The target is a PepSY domain-containing protein from Pseudomonadota.

Target sequence, possibly a single domain: MRYLTLPALLLCSPFALAATECTNADQSTWQDPERFQAQLKEQGYQISKFKITEGNCYEIYGFDKDKRKVEIYHDPVTGKAVKTEIAD

Starting nanobody, numbered sequentially along the chain: QVQLQESGGGLVQAGDSLRLSCAASGRRLRFLAMGWFRQAPGKEREFVAASGYSTEYADSVKGRFTISRNNAKNTVYLQMNSLKPEDTAVYYCVATRVFTGGPWDSEEEYEYWGQGTQVTVSS

Computed backbone of the complex, before any changes:
Amino acid sequence: MRYLTLPALLLCSPFALAATECTNADQSTWQDPERFQAQLKEQGYQISKFKITEGNCYEIYGFDKDKRKVEIYHDPVTGKAVKTEIAD
Amino acid sequence: QVQLQESGGGLVQAGDSLRLSCAASGRRLRFLAMGWFRQAPGKEREFVAASGYSTEYADSVKGRFTISRNNAKNTVYLQMNSLKPEDTAVYYCVATRVFTGGPWDSEEEYEYWGQGTQVTVSS
Repeated sequence: MRYLTLPALLLCSPFALAATECTNADQSTWQDPERFQAQLKEQGYQISKFKITEGNCYEIYGFDKDKRKVEIYHDPVTGKAVKTEIAD
Repeated sequence: QVQLQESGGGLVQAGDSLRLSCAASGRRLRFLAMGWFRQAPGKEREFVAASGYSTEYADSVKGRFTISRNNAKNTVYLQMNSLKPEDTAVYYCVATRVFTGGPWDSEEEYEYWGQGTQVTVSS
């Protein structure tokens, strides 16, 4: 009897969580971090923590305008959200 | 990768001033919170100063030490005035990618550490 095909490798890998990548653009093209945070606050966000990630994202931890706890990764060049996580 | 290199340590007399420098490479200072820790012989490492979105000092150095930056040179400074023998330590430059929210007085927050520069204050 022949056993075990390559499909048995469909096990969930603990390394499936790759780091979010936002940009490869040079840091000289990125929006100013203080201005970026000010713009989010004007939109109704509360920012508890702001971090520049290994994947070149502006990552915020905080609350959106509906008071939901959020973690959002933004492209620092465009300011657009790349990944959003809401704790509801 | 961020690399940090301290300079400016040395032997001074009590009451003297000394300026430490920390050159950073790999990332622009505007994207980092920068700071200084120190370790005296036989003691635990302690927070000295940090410059992120805001500036913080340990109580023991307030009014005597000033942290500052030159973004064009990608260098942070620690101006140390009115030095005391108690300031004798190895001084470490530190950096983190957490720009806002700290806490900047916790050594676990800092991802990048320099090799340290010795400051000795004789009485």

Every structure here is modelled, and each effect on binding is a prediction from a computed interface score, not an experimental result.

The starting nanobody is the working design until another outranks it. Its Phe31, in CDR1, rests against the target's Gln27, Trp30, Pro33 and Ile52. How does F31Y compare?

Prediction: The design ranks far lower and has no reliable pose. The added hydroxyl may fit poorly in this largely nonpolar patch.

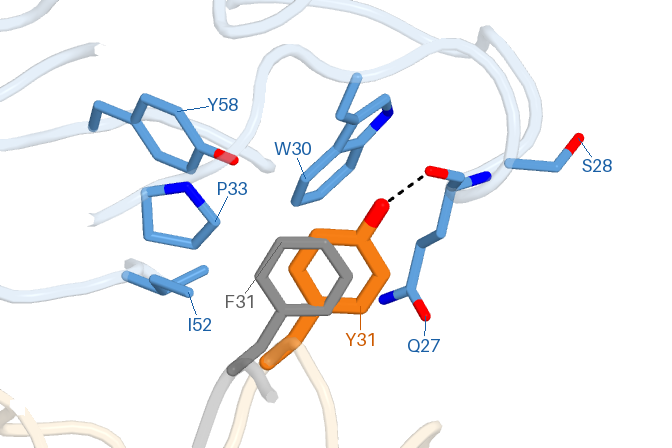
F31Y near the target's Gln27, Trp30, Pro33 and Ile52, with the old side chain gray, the new one orange and target residues blue. In every panel, a dashed line is a polar contact in that particular model; the description keeps to bonds found in a majority of the models.

In CDR3, the binder's Thr100 hydrogen-bonds to the target's Gln37 and lies against Phe50, pairing with its backbone. What does T100H do?

Prediction: It is inferior by the score. His100 only grazes the target's Ser48, although the binder's Tyr53 now bonds to Gln37 and its Phe99 reaches Ile52. The bulkier ring probably disrupts the backbone pairing.

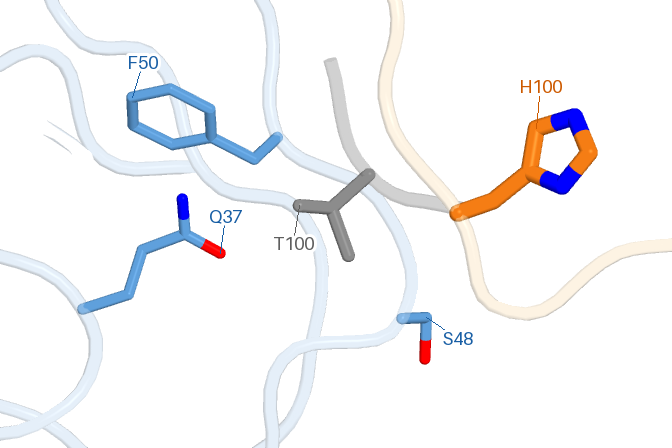
T100H with the target's Gln37, Ser48 and Phe50.

The binder's Arg27 in CDR1 brushes the target's Gln27, Trp30, Ile52, Thr53 and Asn56. Its Val98 in CDR3 sits against Lys49 and Lys51, and its Thr100 bonds to Gln37 and Phe50. How do R27K, V98D and T100Y fare together?

Prediction: They rank much lower, with no dependable placement. Aspartate might seem suited to the lysines, but its own effect cannot be separated from the others.

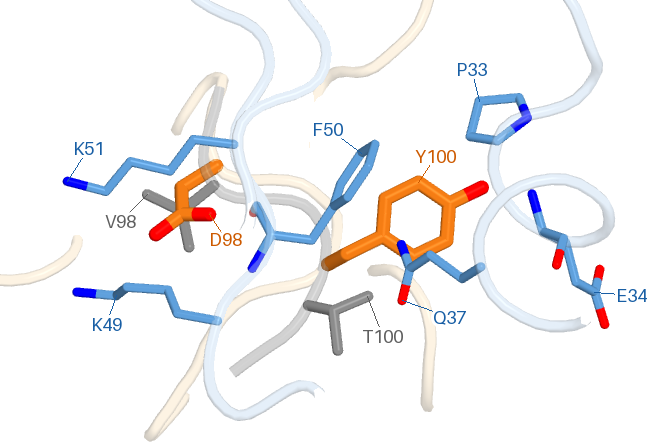
T100Y and V98D with the target's Gln37, Lys49, Phe50 and Lys51.

The binder's Phe99, in CDR3, contacts the target's Pro33, Glu34 and Phe50, and pairs with the Phe50 backbone. What follows from F99W?

Prediction: The design is greatly inferior by the score, and its pose is uncertain. The double ring may be too large for this space between helix and strand.

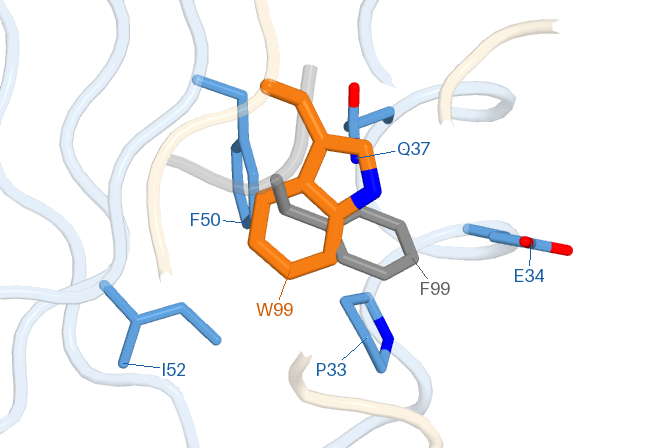
F99W with the target's Pro33, Glu34 and Phe50.

Where does F99D rank, with a carboxylate replacing that same ring beside the target's Pro33, Glu34 and Phe50?

Prediction: Far lower, without a trustworthy pose. Aspartate gives up the aromatic packing and may also repel Glu34.

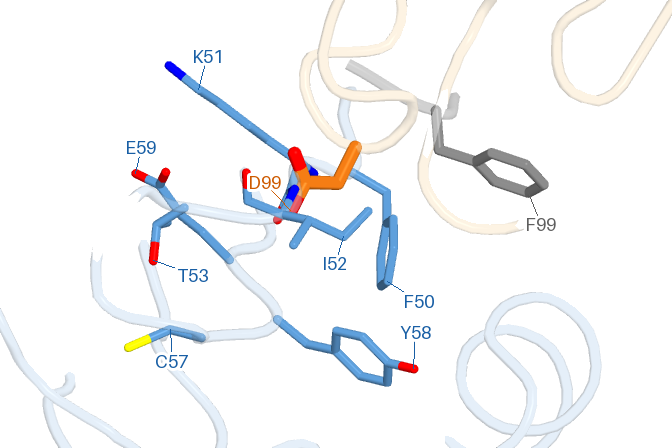
F99D overlaid on the earlier design's pose, with the target's Phe50, Lys51 and Ile52.

The binder's Val98 leans on the target's Lys49 and Lys51. What is the effect of V98S?

Prediction: The design ranks much lower and finds no settled position. Valine's branched side chain probably suits both the lysines' hydrocarbon stems and an extended backbone better than serine does.

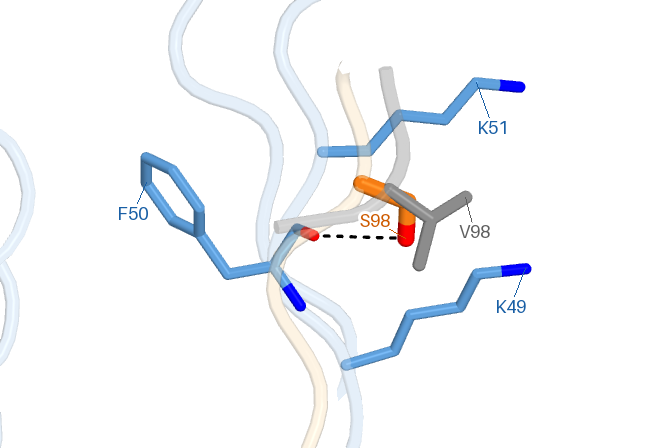
V98S with the target's Lys49, Phe50 and Lys51.

F99S puts a small, neutral side chain where the binder's ring meets the target's Pro33, Glu34 and Phe50. How does it do?

Prediction: It is inferior by the score, with an unreliable pose. The drop comes without any added charge, suggesting that the ring's packing itself matters.

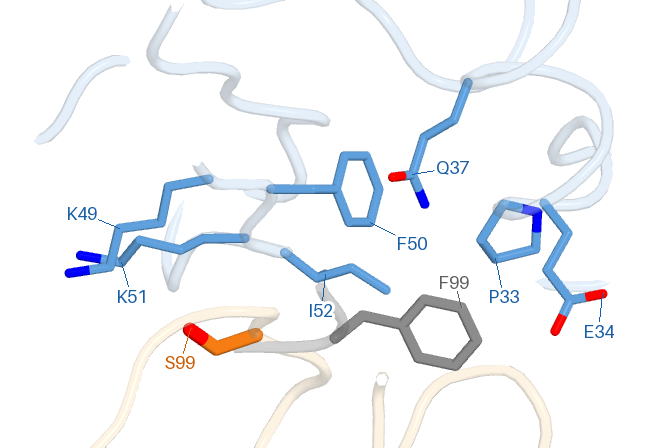
F99S with the target's Pro33, Glu34, Phe50 and Ile52.

The binder's Glu111, in CDR3, has no consistent contact with the target. What happens with E111Y?

Prediction: The design ranks lower and cannot be placed with confidence. The contacts do not explain this, though losing a negative charge near the target's Lys51 could contribute.

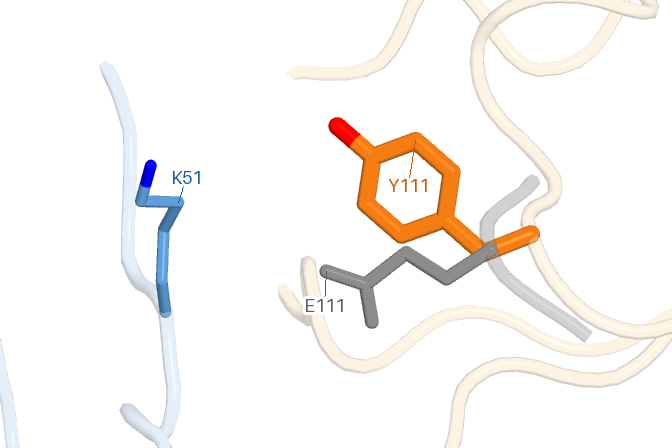
E111Y with the target's Lys51.

How does T100N compare, given the bonds from the binder's Thr100 to the target's Gln37 and the Phe50 backbone?

Prediction: It is superior by the score and becomes the working design. Asn100 keeps both bonds and now packs against Gln37 instead of Phe50, while the binder's Glu109 gains a salt bridge to Lys49. A short amide seems well matched to the glutamine.

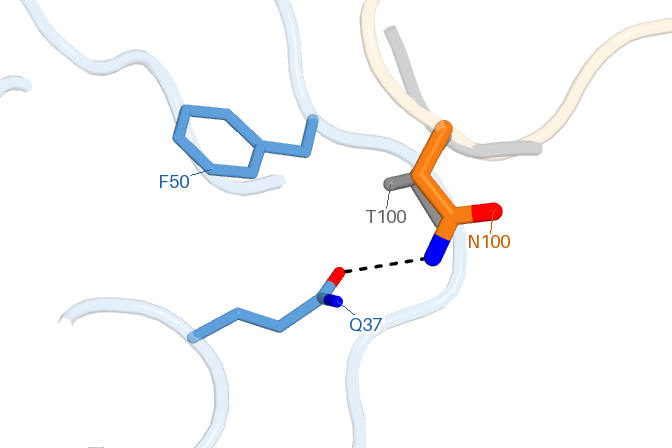
T100N with the target's Gln37 and Phe50.

The binder's Arg27 touches the target only lightly, and its Phe31 now contacts Tyr58 as well as Gln27, Trp30, Pro33 and Ile52. Its Arg97, in CDR3, pairs with the Ile52 backbone and forms a salt bridge with Glu54, but lies near the like-charged Lys51. What do R27T, F31M and R97N do together?

Prediction: They rank far lower, leaving the pose in doubt. Losing the ring or the salt bridge could matter, but neither is isolated.

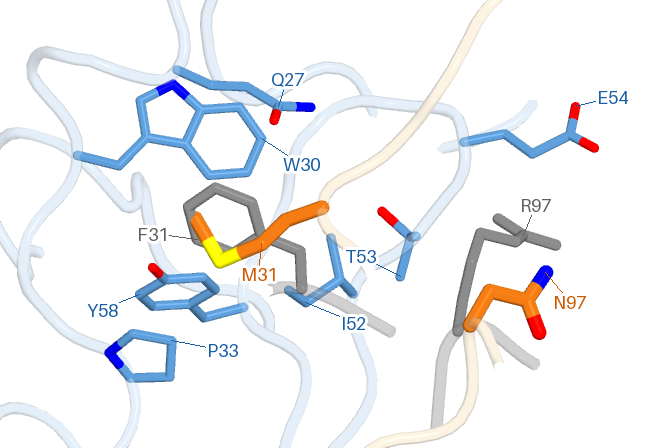
F31M and R97N with the target's Trp30, Pro33, Ile52 and Glu54.

V98W enlarges the binder residue lying against the target's Lys49 and Lys51. Where does it rank?

Prediction: Much lower, with no convincing pose. Taken with the serine result, this suggests that the site wants a compact nonpolar group.

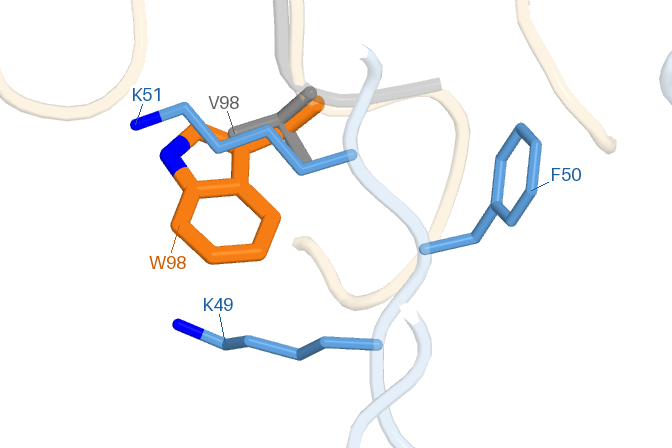
V98W with the target's Lys49, Phe50 and Lys51.

The binder's Arg30, in CDR1, forms a salt bridge with the target's Asp32. Its Phe31 covers the patch around Trp30, and its Asn100 bonds to Gln37 and Phe50. How do R30N, F31D and N100Q fare?

Prediction: The combination is far inferior by the score, and no pose is dependable. A charge in the nonpolar patch is one plausible cause, though any of the changes may contribute.

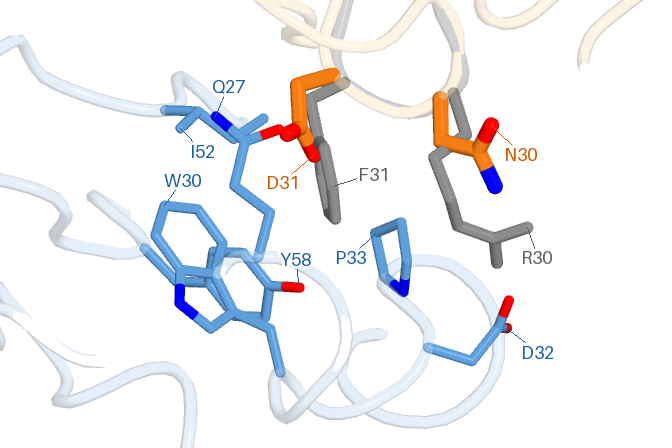
F31D and R30N overlaid on the earlier design's pose, with the target's Trp30, Asp32, Pro33 and Ile52.

The binder's Val98 and Phe99 lie along the target's Lys49 to Lys51, while its Trp104, also in CDR3, makes no lasting contact. What comes of V98S, F99D and W104L?

Prediction: The design ranks far lower, with its placement unresolved. V98S and F99D each ranked far lower alone, so little can be learned about W104L.

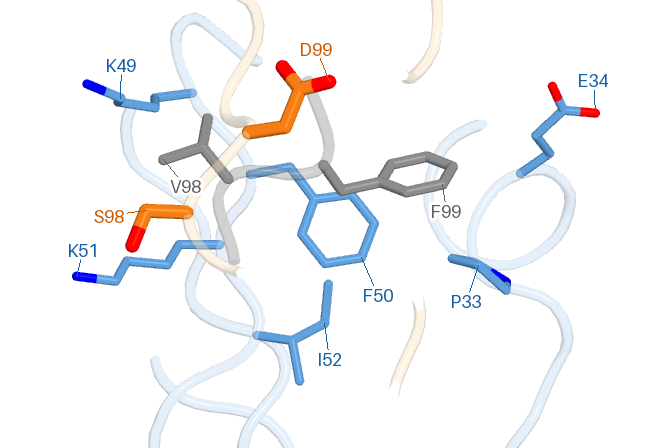
F99D and V98S overlaid on the earlier design's pose, with the target's Glu34, Lys49, Phe50 and Lys51.

What if V98S and F99D, along that same target strand, come with N100T, which restores threonine at the binder position bonding to Gln37 and Phe50?

Prediction: This too is greatly inferior by the score and lacks a reliable pose. Threonine suited the starting design, so the lost packing at binder positions 98 and 99 is the likelier cause.

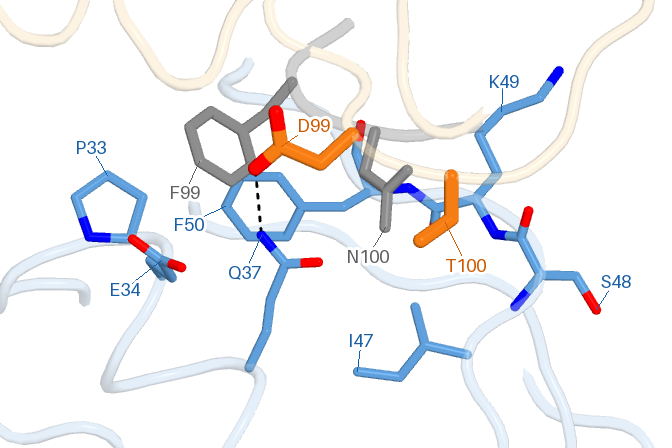
F99D and N100T with the target's Pro33, Glu34, Gln37 and Phe50.

With Asn100 in place, the binder's Phe31 meets the target's Gln27, Trp30, Pro33, Ile52 and Tyr58. How does F31Y do in this setting?

Prediction: It again ranks much lower, with an uncertain pose. The hydroxyl appears unwelcome whether binder position 100 holds threonine or asparagine.

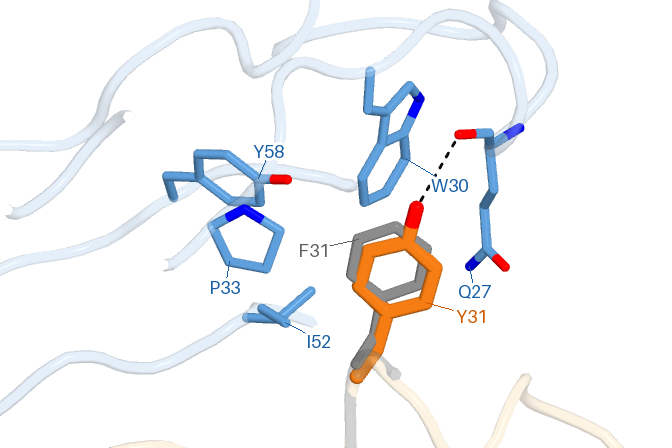
F31Y with the target's Gln27, Trp30, Pro33, Ile52 and Tyr58.

The binder's Arg28, in CDR1, has a backbone hydrogen bond to the target's Gln27 and rests on Ser28. Its Tyr53, in CDR2, contacts Glu34, and its Arg97 engages Lys51, Ile52 and Glu54. What is the result of R28H, Y53K and R97I?

Prediction: The design is far inferior by the score, with no credible placement. Isoleucine cannot keep the salt bridge to Glu54, but the blame cannot be assigned to one change.

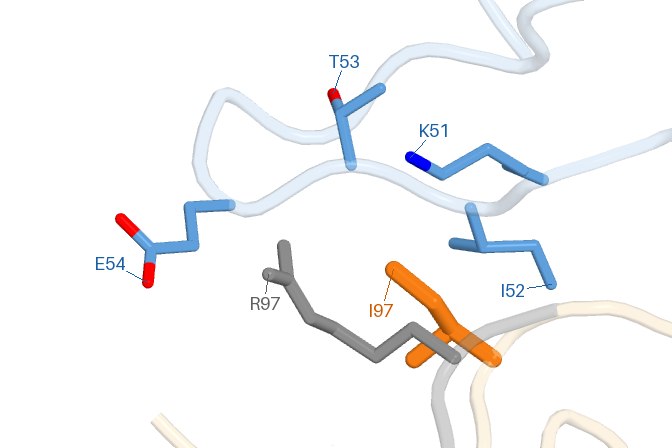
R97I with the target's Lys51, Ile52, Thr53 and Glu54.

How does R28N compare, shortening the binder residue that bonds to the target's Gln27 and rests on Ser28?

Prediction: It ranks higher and joins T100N in the working design. Asn28 keeps the backbone bond and drops the Ser28 contact. The long arginine seems dispensable, although the contacts do not explain the gain.

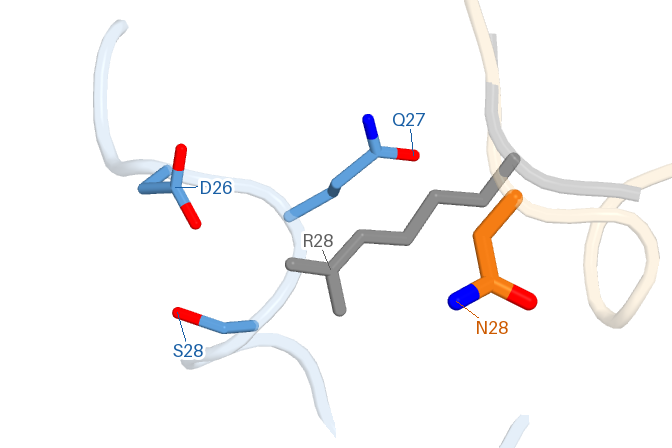
R28N with the target's Asp26, Gln27 and Ser28.

The binder's Arg30 now hydrogen-bonds to the backbone of the target's Gln27. Its Phe99 contacts Pro33, Glu34, Phe50 and Ile52, and its Glu111 forms a salt bridge with Lys51. How do R30L, F99Y and E111D fare?

Prediction: The design is superior by the score, and all three changes are kept. Leu30 packs against Gln27, and Asp111 only skims Lys51. Tyr99 retains the ring's contacts and backbone pairing while adding a hydrogen bond to Glu34.

Elsewhere, the binder's Gln1 and Arg27 gain hydrogen bonds to the target's Glu54, and Arg27 forms a salt bridge with Glu21. The binder's Asn28 loses its bond to Gln27, and its Phe31 loses contact with Gln27 and Tyr58. Tyrosine plausibly helps by offering a polar partner without tryptophan's bulk, but no change is tested alone.

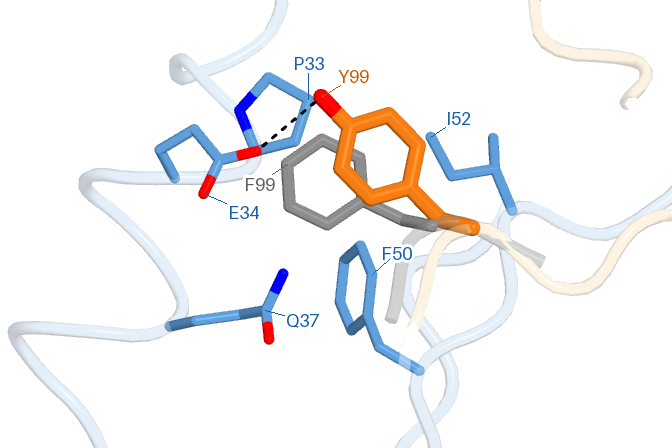
F99Y with the target's Pro33, Glu34, Phe50 and Ile52.

This design, carrying R28N, R30L, F99Y, T100N and E111D, is the best overall. It ranks far higher than the start, and its predicted interface is confident.

Final sequence: QVQLQESGGGLVQAGDSLRLSCAASGRNLLFLAMGWFRQAPGKEREFVAASGYSTEYADSVKGRFTISRNNAKNTVYLQMNSLKPEDTAVYYCVATRVYNGGPWDSEEEYDYWGQGTQVTVSS

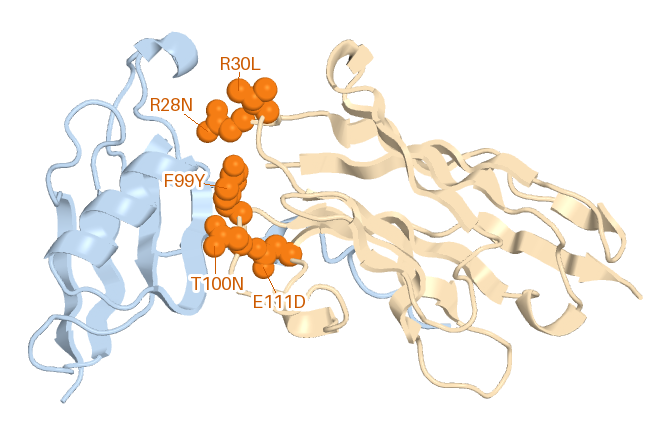
The final complex, with the target pale blue, the binder pale orange and side chains that differ from the start as orange spheres.

The predictions favor a binder whose CDR3 positions 97 to 100 run along the target's strand, pairing backbones with Phe50 and Ile52. They favor compact valine at binder position 98 against Lys49 and Lys51, a single aromatic ring at 99 beside Pro33 and Glu34, and asparagine at 100 facing Gln37. In CDR1, they favor phenylalanine at 31 against the target's Trp30 and Ile52, and asparagine at 28, which finally bonds to Asn56.

Around this core, the best model pairs the binder's Arg27 with the target's Glu21 and its Glu109 with Lys49. It also retains Arg97 and places Leu30 against Gln27, though none of these is tested alone. The changes to avoid, by these predictions, are tyrosine at binder positions 31 and 111, serine or tryptophan at 98, tryptophan or small polar residues at 99, and histidine at 100.